# Minibinder design against an Acinetobacter Knr4/Smi1-like domain-containing protein

Target sequence: MTLLKTHIEFRSDNFPPTSEEKEEWDRQIWGHTLAKYLSEELPKYGLNVSDFINEDWGYLIPLADEKFKGIWVGCNHYQEYENGFWVFIDPCRPIIKKGFFKKIDISEQLTFVADILNEILTSNPEIYAQHWWDEKDMKLIGE

Starting binder sequence: DHRRRIRRAMEEYKDEFGLSDRHMEYAIRLYIEKRRDHDDEEILLALVREAFGIVYEAVERRRRRRR

Structure prediction before any mutation:
């Protein structure tokens, strides 16, 4: 099984914090402009979305189609860079439980979402330094 | 609205445990998994502490093995 792409970091000057975000917190967690952008771009590639939601950890973008039920995209500012961002896909595991004794393999859906995110993020010339997290990144790499 | 308090706690634990931005994002990701189906502020605050603590211990364990 190929390593699933579920977390990507990148840089862009096009997603600054809103005035409201600047006013209310210490610049660790923002992403309204990015969430709005992704919500507008995803449907163009066949991933319908209903809304995006301001959560205590960032922004949540639920996928609306039944095929992707239970799968969503999250985003947040990545403080290492002033213009750094993280986008991730949840769930980030290929096998999930549905009900009491049933397991469902969602690796195809996760791969489809990742491929679309990659296309969106790499086709925009104002987005750069894209890096999908590898196995080492996912395991809380030591120094 | 508990968001502001949760966000402040995350920043405080990042500083307290000396976590890098990458480790903080992983801790946030772990918190997201743990908070699923909860919306009580005190429970969420406890889950923030738990998630950040787990990442802190993992970082400390790796640091000790490198010595």
């Amino acid at each position: 099984m190929t390593l699933l792409k579920t977390h990507i970091e990148f840089r862009s000057d096009n997603f600054p914090p809103t005035s409201e975000e600047k006013e209310e917190w210490d610049r660790q967690i923002w992403g309204h402009t990015l969430a709005k952008y992704l919500s507008e771009e995803l449907p163009k590639y066949g991933l319908n979305v209903s809304d995006f939601i301001n959560e205590d950890w960032g922004y949540l973008i639920p996928l609306a189609d039944e095929k992707f039920k239970g799968i969503w995209v999250g985003c947040n500012h990545y403080q290492e860079y002033e213009n750094g961002f993280w986008v991730f896909i949840d769930p980030c595991r290929p096998i999930i439980k549905k009900g009491f004794f049933k397991k469902i393999d969602i690796s195809e859906q996760l791969t489809f979402v990742a491929d679309i995110l990659n296309e969106i993020l790499t086709s925009n010339p104002e987005i750069y330094a894209q890096h999908w997290w590898d196995e080492k990144d996912m395991k809380l790499i030591g120094e | 609205d508990h968001r502001r308090r949760i966000r402040r706690a995350m920043e405080e634990y990042k500083d307290e445990f000396g976590l890098s931005d990458r480790h903080m994002e992983y801790a946030i990701r772990l918190y997201i998994e743990k908070r699923r189906d909860h919306d009580d502020e005190e429970i969420l605050l406890a889950l923030v502490r738990e998630a950040f603590g787990i990442v802190y211990e993992a970082v400390e364990r790796r640091r000790r093995r490198r010595r």

The site on this Knr4/Smi1-like protein combines an acidic loop, carrying E55 and D56, with an aromatic surface formed by W57, W72, W86 and F88. Around them lie the target's loops at E24–I29, Y78–E80 and K139–I141. The 67-residue binder meets the site mainly through helices 1 and 2, with some contact from helix 3.

All structures and outcomes here are model predictions, so experiments could show different effects on binding. Each round makes one mutation in the baseline, the best design up to that point.

Round 1. The binder changes from R to F at position 35, in helix 2, where the arginine forms salt bridges with the target's E55 and D56. The mutant comes out behind in the prediction and is dropped. It cannot be placed reliably on the target, so its contacts are unknown. The likely cost is the positive charge, since a phenyl ring cannot pair with the acidic loop as arginine does.

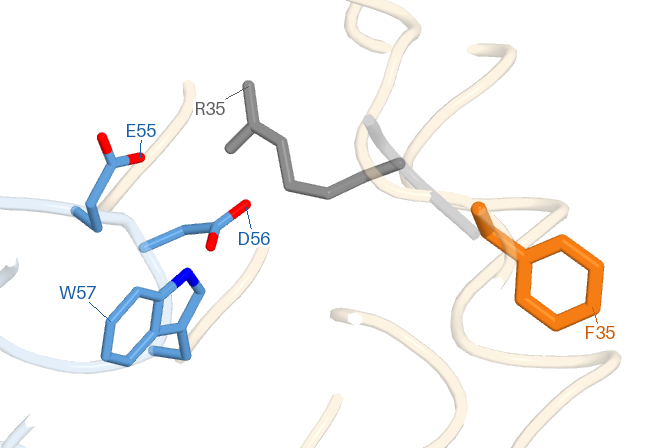
R to F at position 35 beside target E55, D56 and W57, with the old side chain gray, the new one orange and target residues blue. In every panel, a dashed line is a polar contact in that particular model; only those that persist from model to model count as bonds in the text.

Round 2. I to M at position 32 alters a helix 2 residue that rests against the target's W57, W72 and F88. The result is a poorer predicted binder, and isoleucine stays. Methionine reaches the same rings, while binder R62 loses its nonpolar contact with target L140. The local contacts do not explain the decline, though a stiffer, branched side chain may fit this surface better.

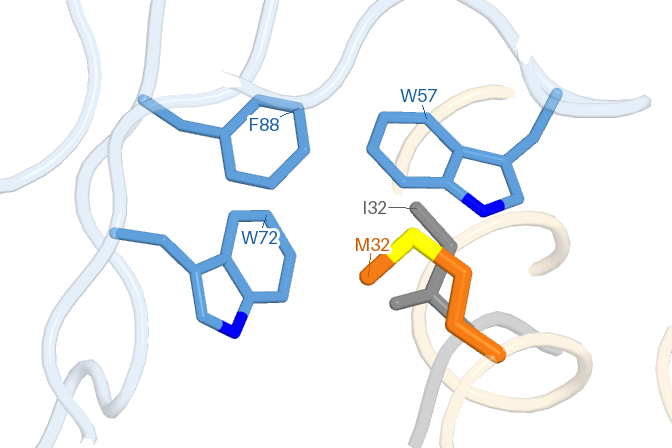
I to M at position 32, with target W57, W72 and F88.

Round 3. Binder I28, in helix 2, lies against the target's W57, and the mutation is I to A at position 28. This is predicted to diminish binding, so the baseline stands. No dependable bound arrangement emerges. Alanine is probably too short to cover the tryptophan ring as isoleucine does.

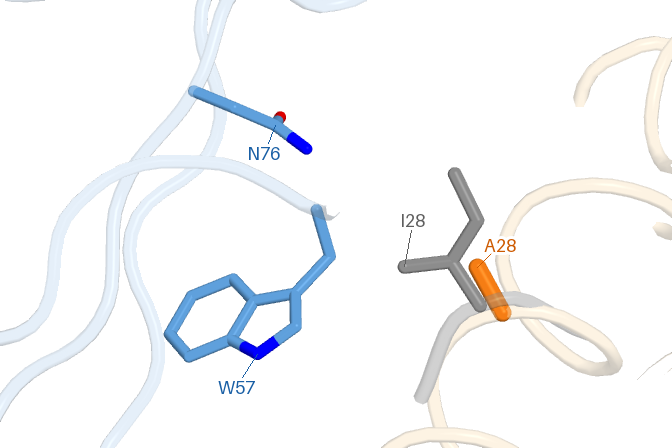
I to A at position 28, with target W57 and N76.

Round 4. In helix 3, R to K at position 62 replaces a residue that hydrogen-bonds to the backbone of target K139 and leans on L140. Predicted binding is about the same, and the mutation is not kept. Lysine only grazes L140 and lacks the hydrogen bond, which suggests that these particular contacts add little.

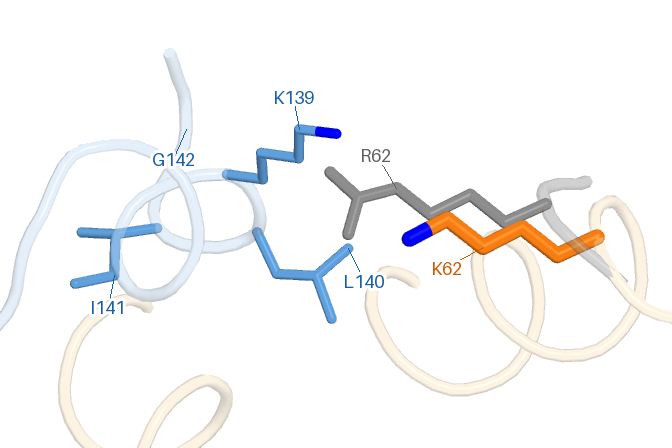
R to K at position 62, with target K139, L140 and I141.

Round 5. The mutation is R to F at position 7, in helix 1. The arginine touches target W25, I29 and D56, and hydrogen-bonds to N54 and the backbone of E55 and D56. The prediction is essentially level, leaving the baseline in place. Phenylalanine sits against target Q28 and I29, while binder R22 gains a hydrogen bond to target Y78 and a salt bridge with E80. These gains may offset the lost hydrogen bonds.

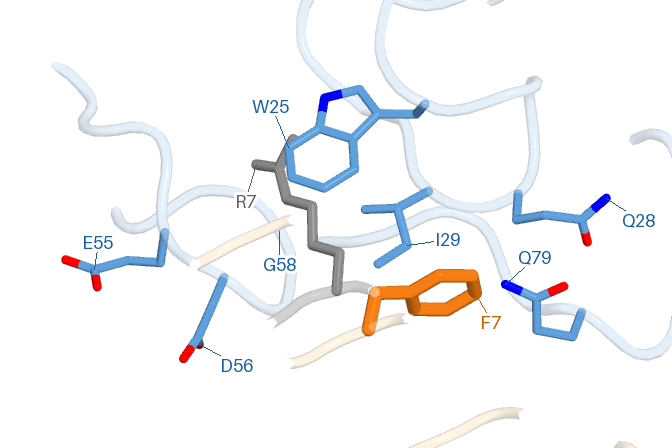
R to F at position 7, with target W25, Q28, I29, E55 and D56.

Round 6. Binder R3, in helix 1, hydrogen-bonds to the side chain and backbone of target N54 and lies along N54–D56. With R to Q at position 3, expected affinity hardly moves, and arginine is retained. Glutamine keeps the backbone hydrogen bond and the contacts with E55 and D56, so a positive charge seems unnecessary here.

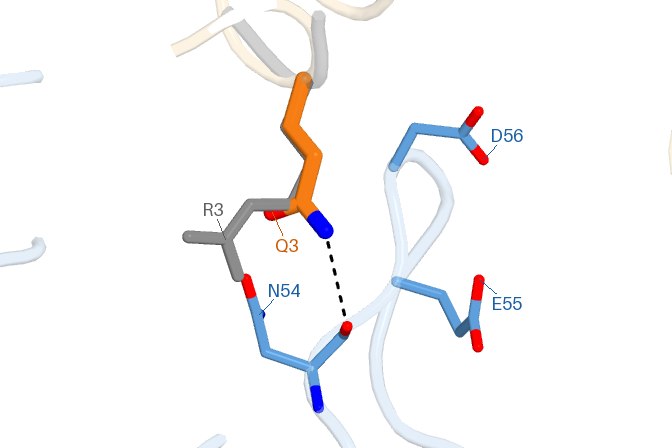
R to Q at position 3, with target N54, E55 and D56.

Round 7. D to E at position 37 lengthens a binder loop residue that has no lasting contact with the target. The variant ties with the baseline in the prediction and is set aside. Glutamate does not engage the target either, which probably explains the tie.

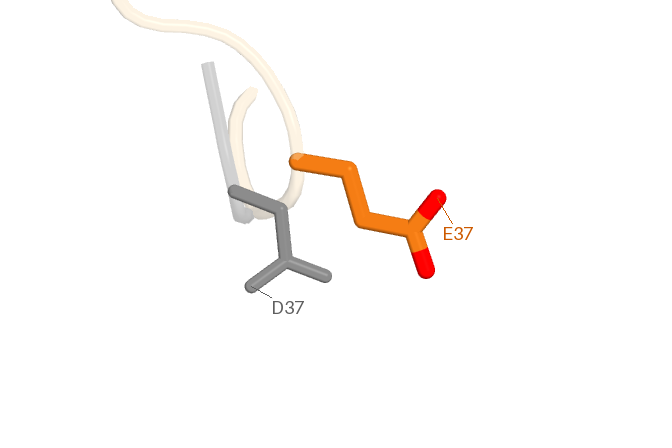
D to E at position 37, with no target residue near enough to draw.

Round 8. I to N at position 28 puts a polar amide in place of the helix 2 isoleucine that covers target W57. The modelled interface deteriorates, and the mutation is discarded. Asparagine only brushes target W57, N76 and W86. In helix 1, binder R3 loses its backbone hydrogen bond to target N54, and binder R4 its salt bridge with target E24. Together with the alanine result, this suggests that position 28 needs both bulk and nonpolar character.

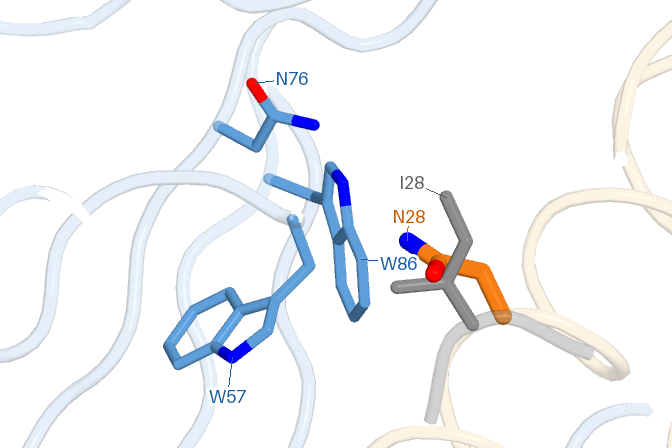
I to N at position 28, with target W57, N76 and W86.

Round 9. R to I at position 3 swaps the arginine that hydrogen-bonds to target N54, and touches E55 and D56, for a hydrocarbon side chain. Predicted binding holds steady, and the baseline is unchanged. Isoleucine contacts only D56, so even the hydrogen bond that glutamine preserves appears dispensable.

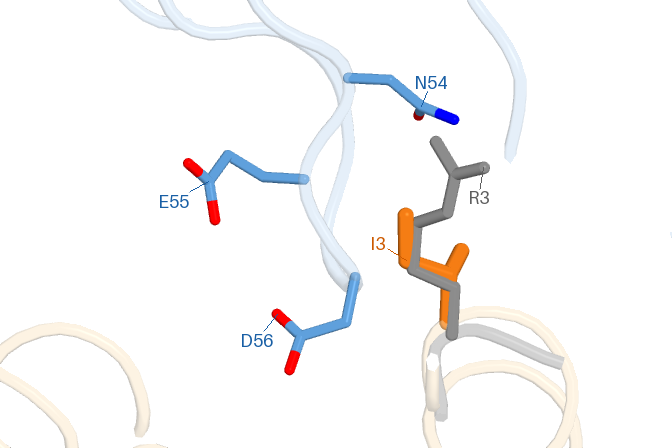
R to I at position 3, with target N54, E55 and D56.

Round 10. The binder changes from E to A at position 16, a helix 1 site without persistent target contact. There is no appreciable effect on predicted affinity, and glutamate remains. Alanine likewise stays off the target, so removing a negative charge away from the interface seems to offer little.

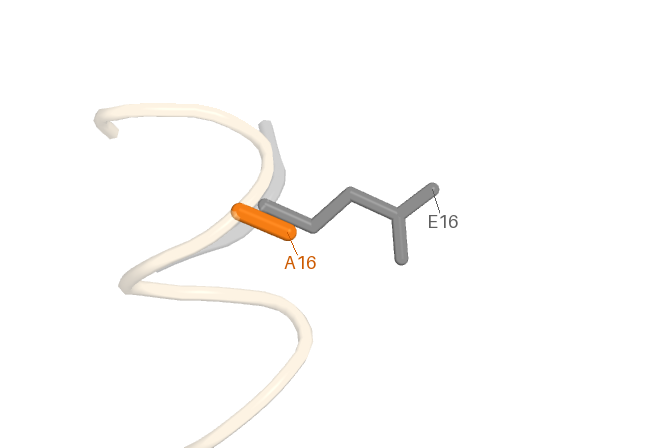
E to A at position 16, with no target residue near enough to draw.

Round 11. E to K at position 11 reverses the charge of a helix 1 residue that touches target Q28 and the similarly negative D26. The mutant comes out about even in the prediction and is not adopted. Lysine makes only a glancing contact with Q28 and forms no salt bridge with D26. Any relief from repulsion may be cancelled by the lost contact.

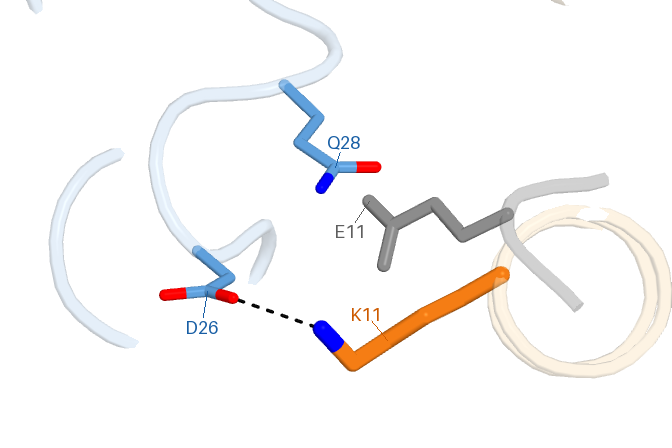
E to K at position 11, with target D26 and Q28.

Round 12. Binder Y31, in helix 2, rests on target D56 and hydrogen-bonds to it. Y to K at position 31 is expected to reduce affinity sharply, and tyrosine stays. The mutant has no trustworthy placement, so its contacts cannot be read. A positive charge near D56 apparently cannot substitute for a rigid ring that fills space and positions a hydroxyl group.

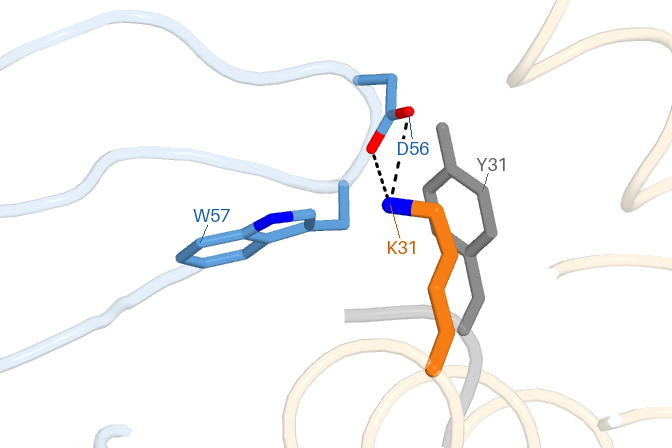
Y to K at position 31, with target D56 and W57.

Round 13. R to H at position 4 replaces the helix 1 arginine that forms a salt bridge with target E24. The two designs are comparable predicted binders, so the baseline carries on. Histidine lies against target W25 instead. Either the salt bridge is worth little, as is common for exposed ones, or the new ring contact makes up for it.

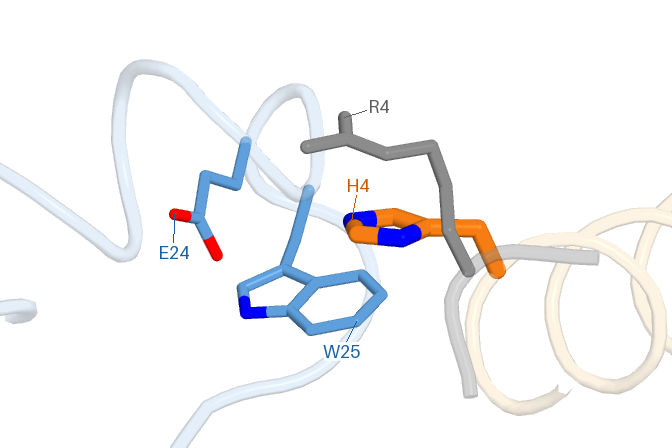
R to H at position 4, with target E24 and W25.

Round 14. The mutation is D to Q at position 21, in helix 2. The aspartate contacts target Y78, Q79 and E80, hydrogen-bonding to the E80 backbone while sitting near its negative side chain. Modelled binding is much as before, and the mutation is not carried forward. Glutamine touches the same residues without the repulsion or the hydrogen bond, possibly an even trade.

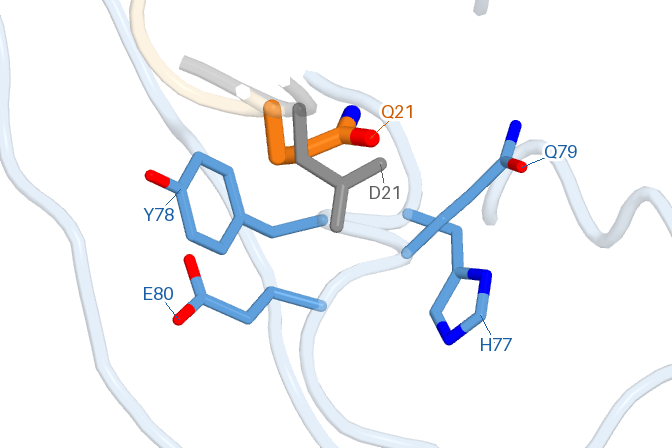
D to Q at position 21, with target H77, Y78, Q79 and E80.

Round 15. E to Q at position 11 turns the acid beside target D26 and Q28 into an amide of similar size. This is predicted to boost binding, and the mutant becomes the baseline. Glutamine avoids the repulsion from D26 and hydrogen-bonds to target Q79. Binder E25 and R29 gain contacts with target Y78 and W86 respectively, though both also appear in rounds with no effect. Since lysine also removes the negative charge without benefit, the new hydrogen bond or the amide's fit probably matters.

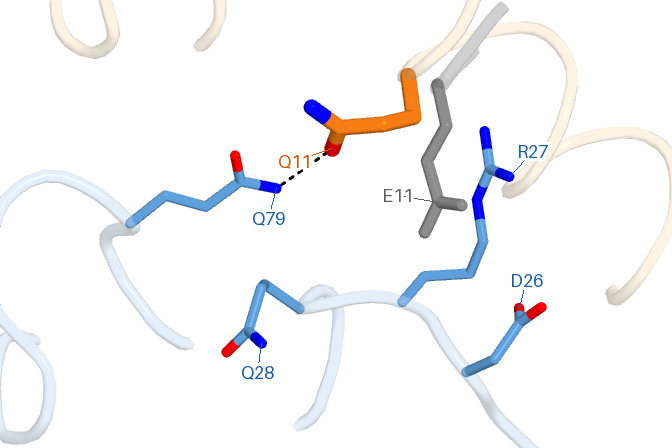
E to Q at position 11, with target D26, Q28 and Q79.

Round 16. D to A at position 21 shortens the helix 2 aspartate, which in the new baseline touches target Q79 and E80. The design comes out ahead in the prediction and takes over as the baseline, carrying both Q11 and A21. Alanine nestles against target Y78, Q79 and E80. Binder M10 and I28 gain contact with target W57, and binder K14 reaches target Q79 as binder M24 leaves it. A small, neutral, helix-favoring residue may let the binder seat more closely. That would fit the lack of gain from the larger glutamine, although it is tested on a different baseline.

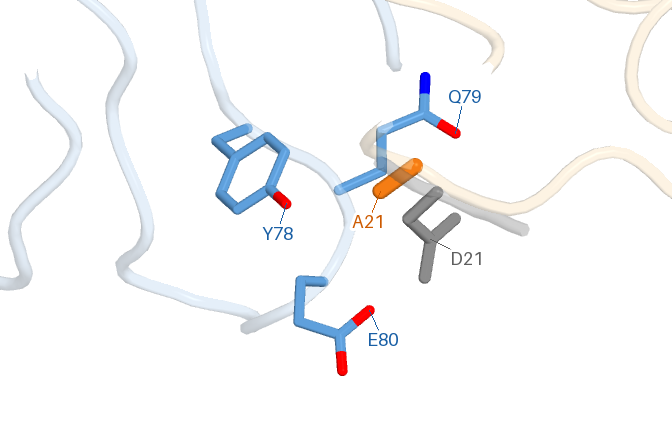
D to A at position 21, with target Y78, Q79 and E80.

Round 17. R to K at position 3 conserves the charge of a residue that now lies along target N54–D56 and hydrogen-bonds to the N54 backbone. Expected affinity is about equal, and arginine stays. Lysine keeps that bond and the D56 contact, consistent with a position that accepts varied side chains.

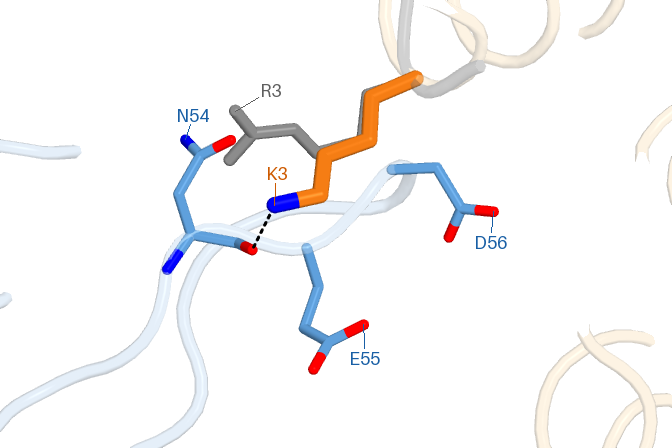
R to K at position 3, with target N54, E55 and D56.

Round 18. In helix 1, R to K at position 8 changes a residue that only skims target D26. The prediction shows no real difference, and the baseline is kept. Lysine's contact with D26 is just as faint, so the position probably contributes little.

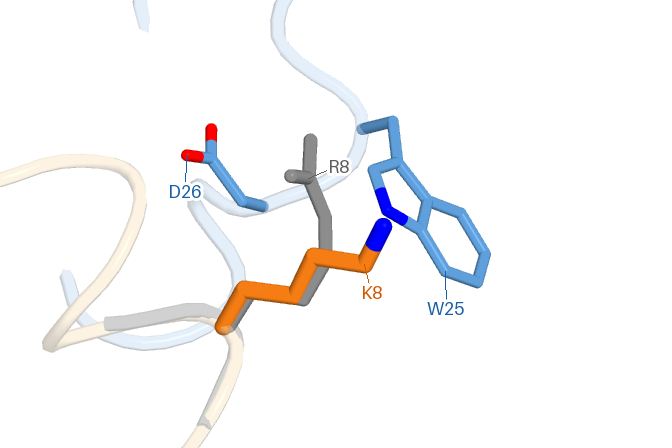
R to K at position 8, with target W25 and D26.

The best design overall combines E to Q at position 11 with D to A at position 21. It is a far better predicted binder than the starting design, and its interface is modelled with confidence.

Final binder sequence: DHRRRIRRAMQEYKDEFGLSARHMEYAIRLYIEKRRDHDDEEILLALVREAFGIVYEAVERRRRRRR

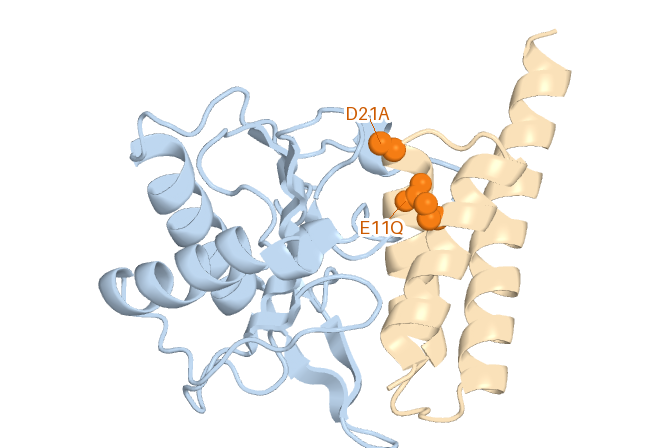
The final complex, with the target pale blue, the binder pale orange and the mutated side chains Q11 and A21 as orange spheres.

The predictions favor an interface carried by binder positions 28, 31, 32 and 35 on helix 2. They prefer branched nonpolar isoleucine at 28, against target W57, and at 32, against W57, W72 and F88. Toward the target's acidic loop, they favor tyrosine at 31 to hydrogen-bond with D56 and arginine at 35 to pair with E55 and D56. Changes to avoid are a small or polar residue at 28, methionine at 32, phenylalanine at 35 and, above all, lysine at 31.

Around that core, the predictions favor particular neutral residues over acids near target D26 and E80: glutamine at binder position 11, which hydrogen-bonds to target Q28 and Q79 in the final model, and alanine at 21, against the target's Y78–E80 loop. Removing the negative charge does not appear sufficient by itself. Binder positions 3, 4, 7, 8, 16, 37 and 62 tolerate the single mutations tried, with no gain in predicted binding.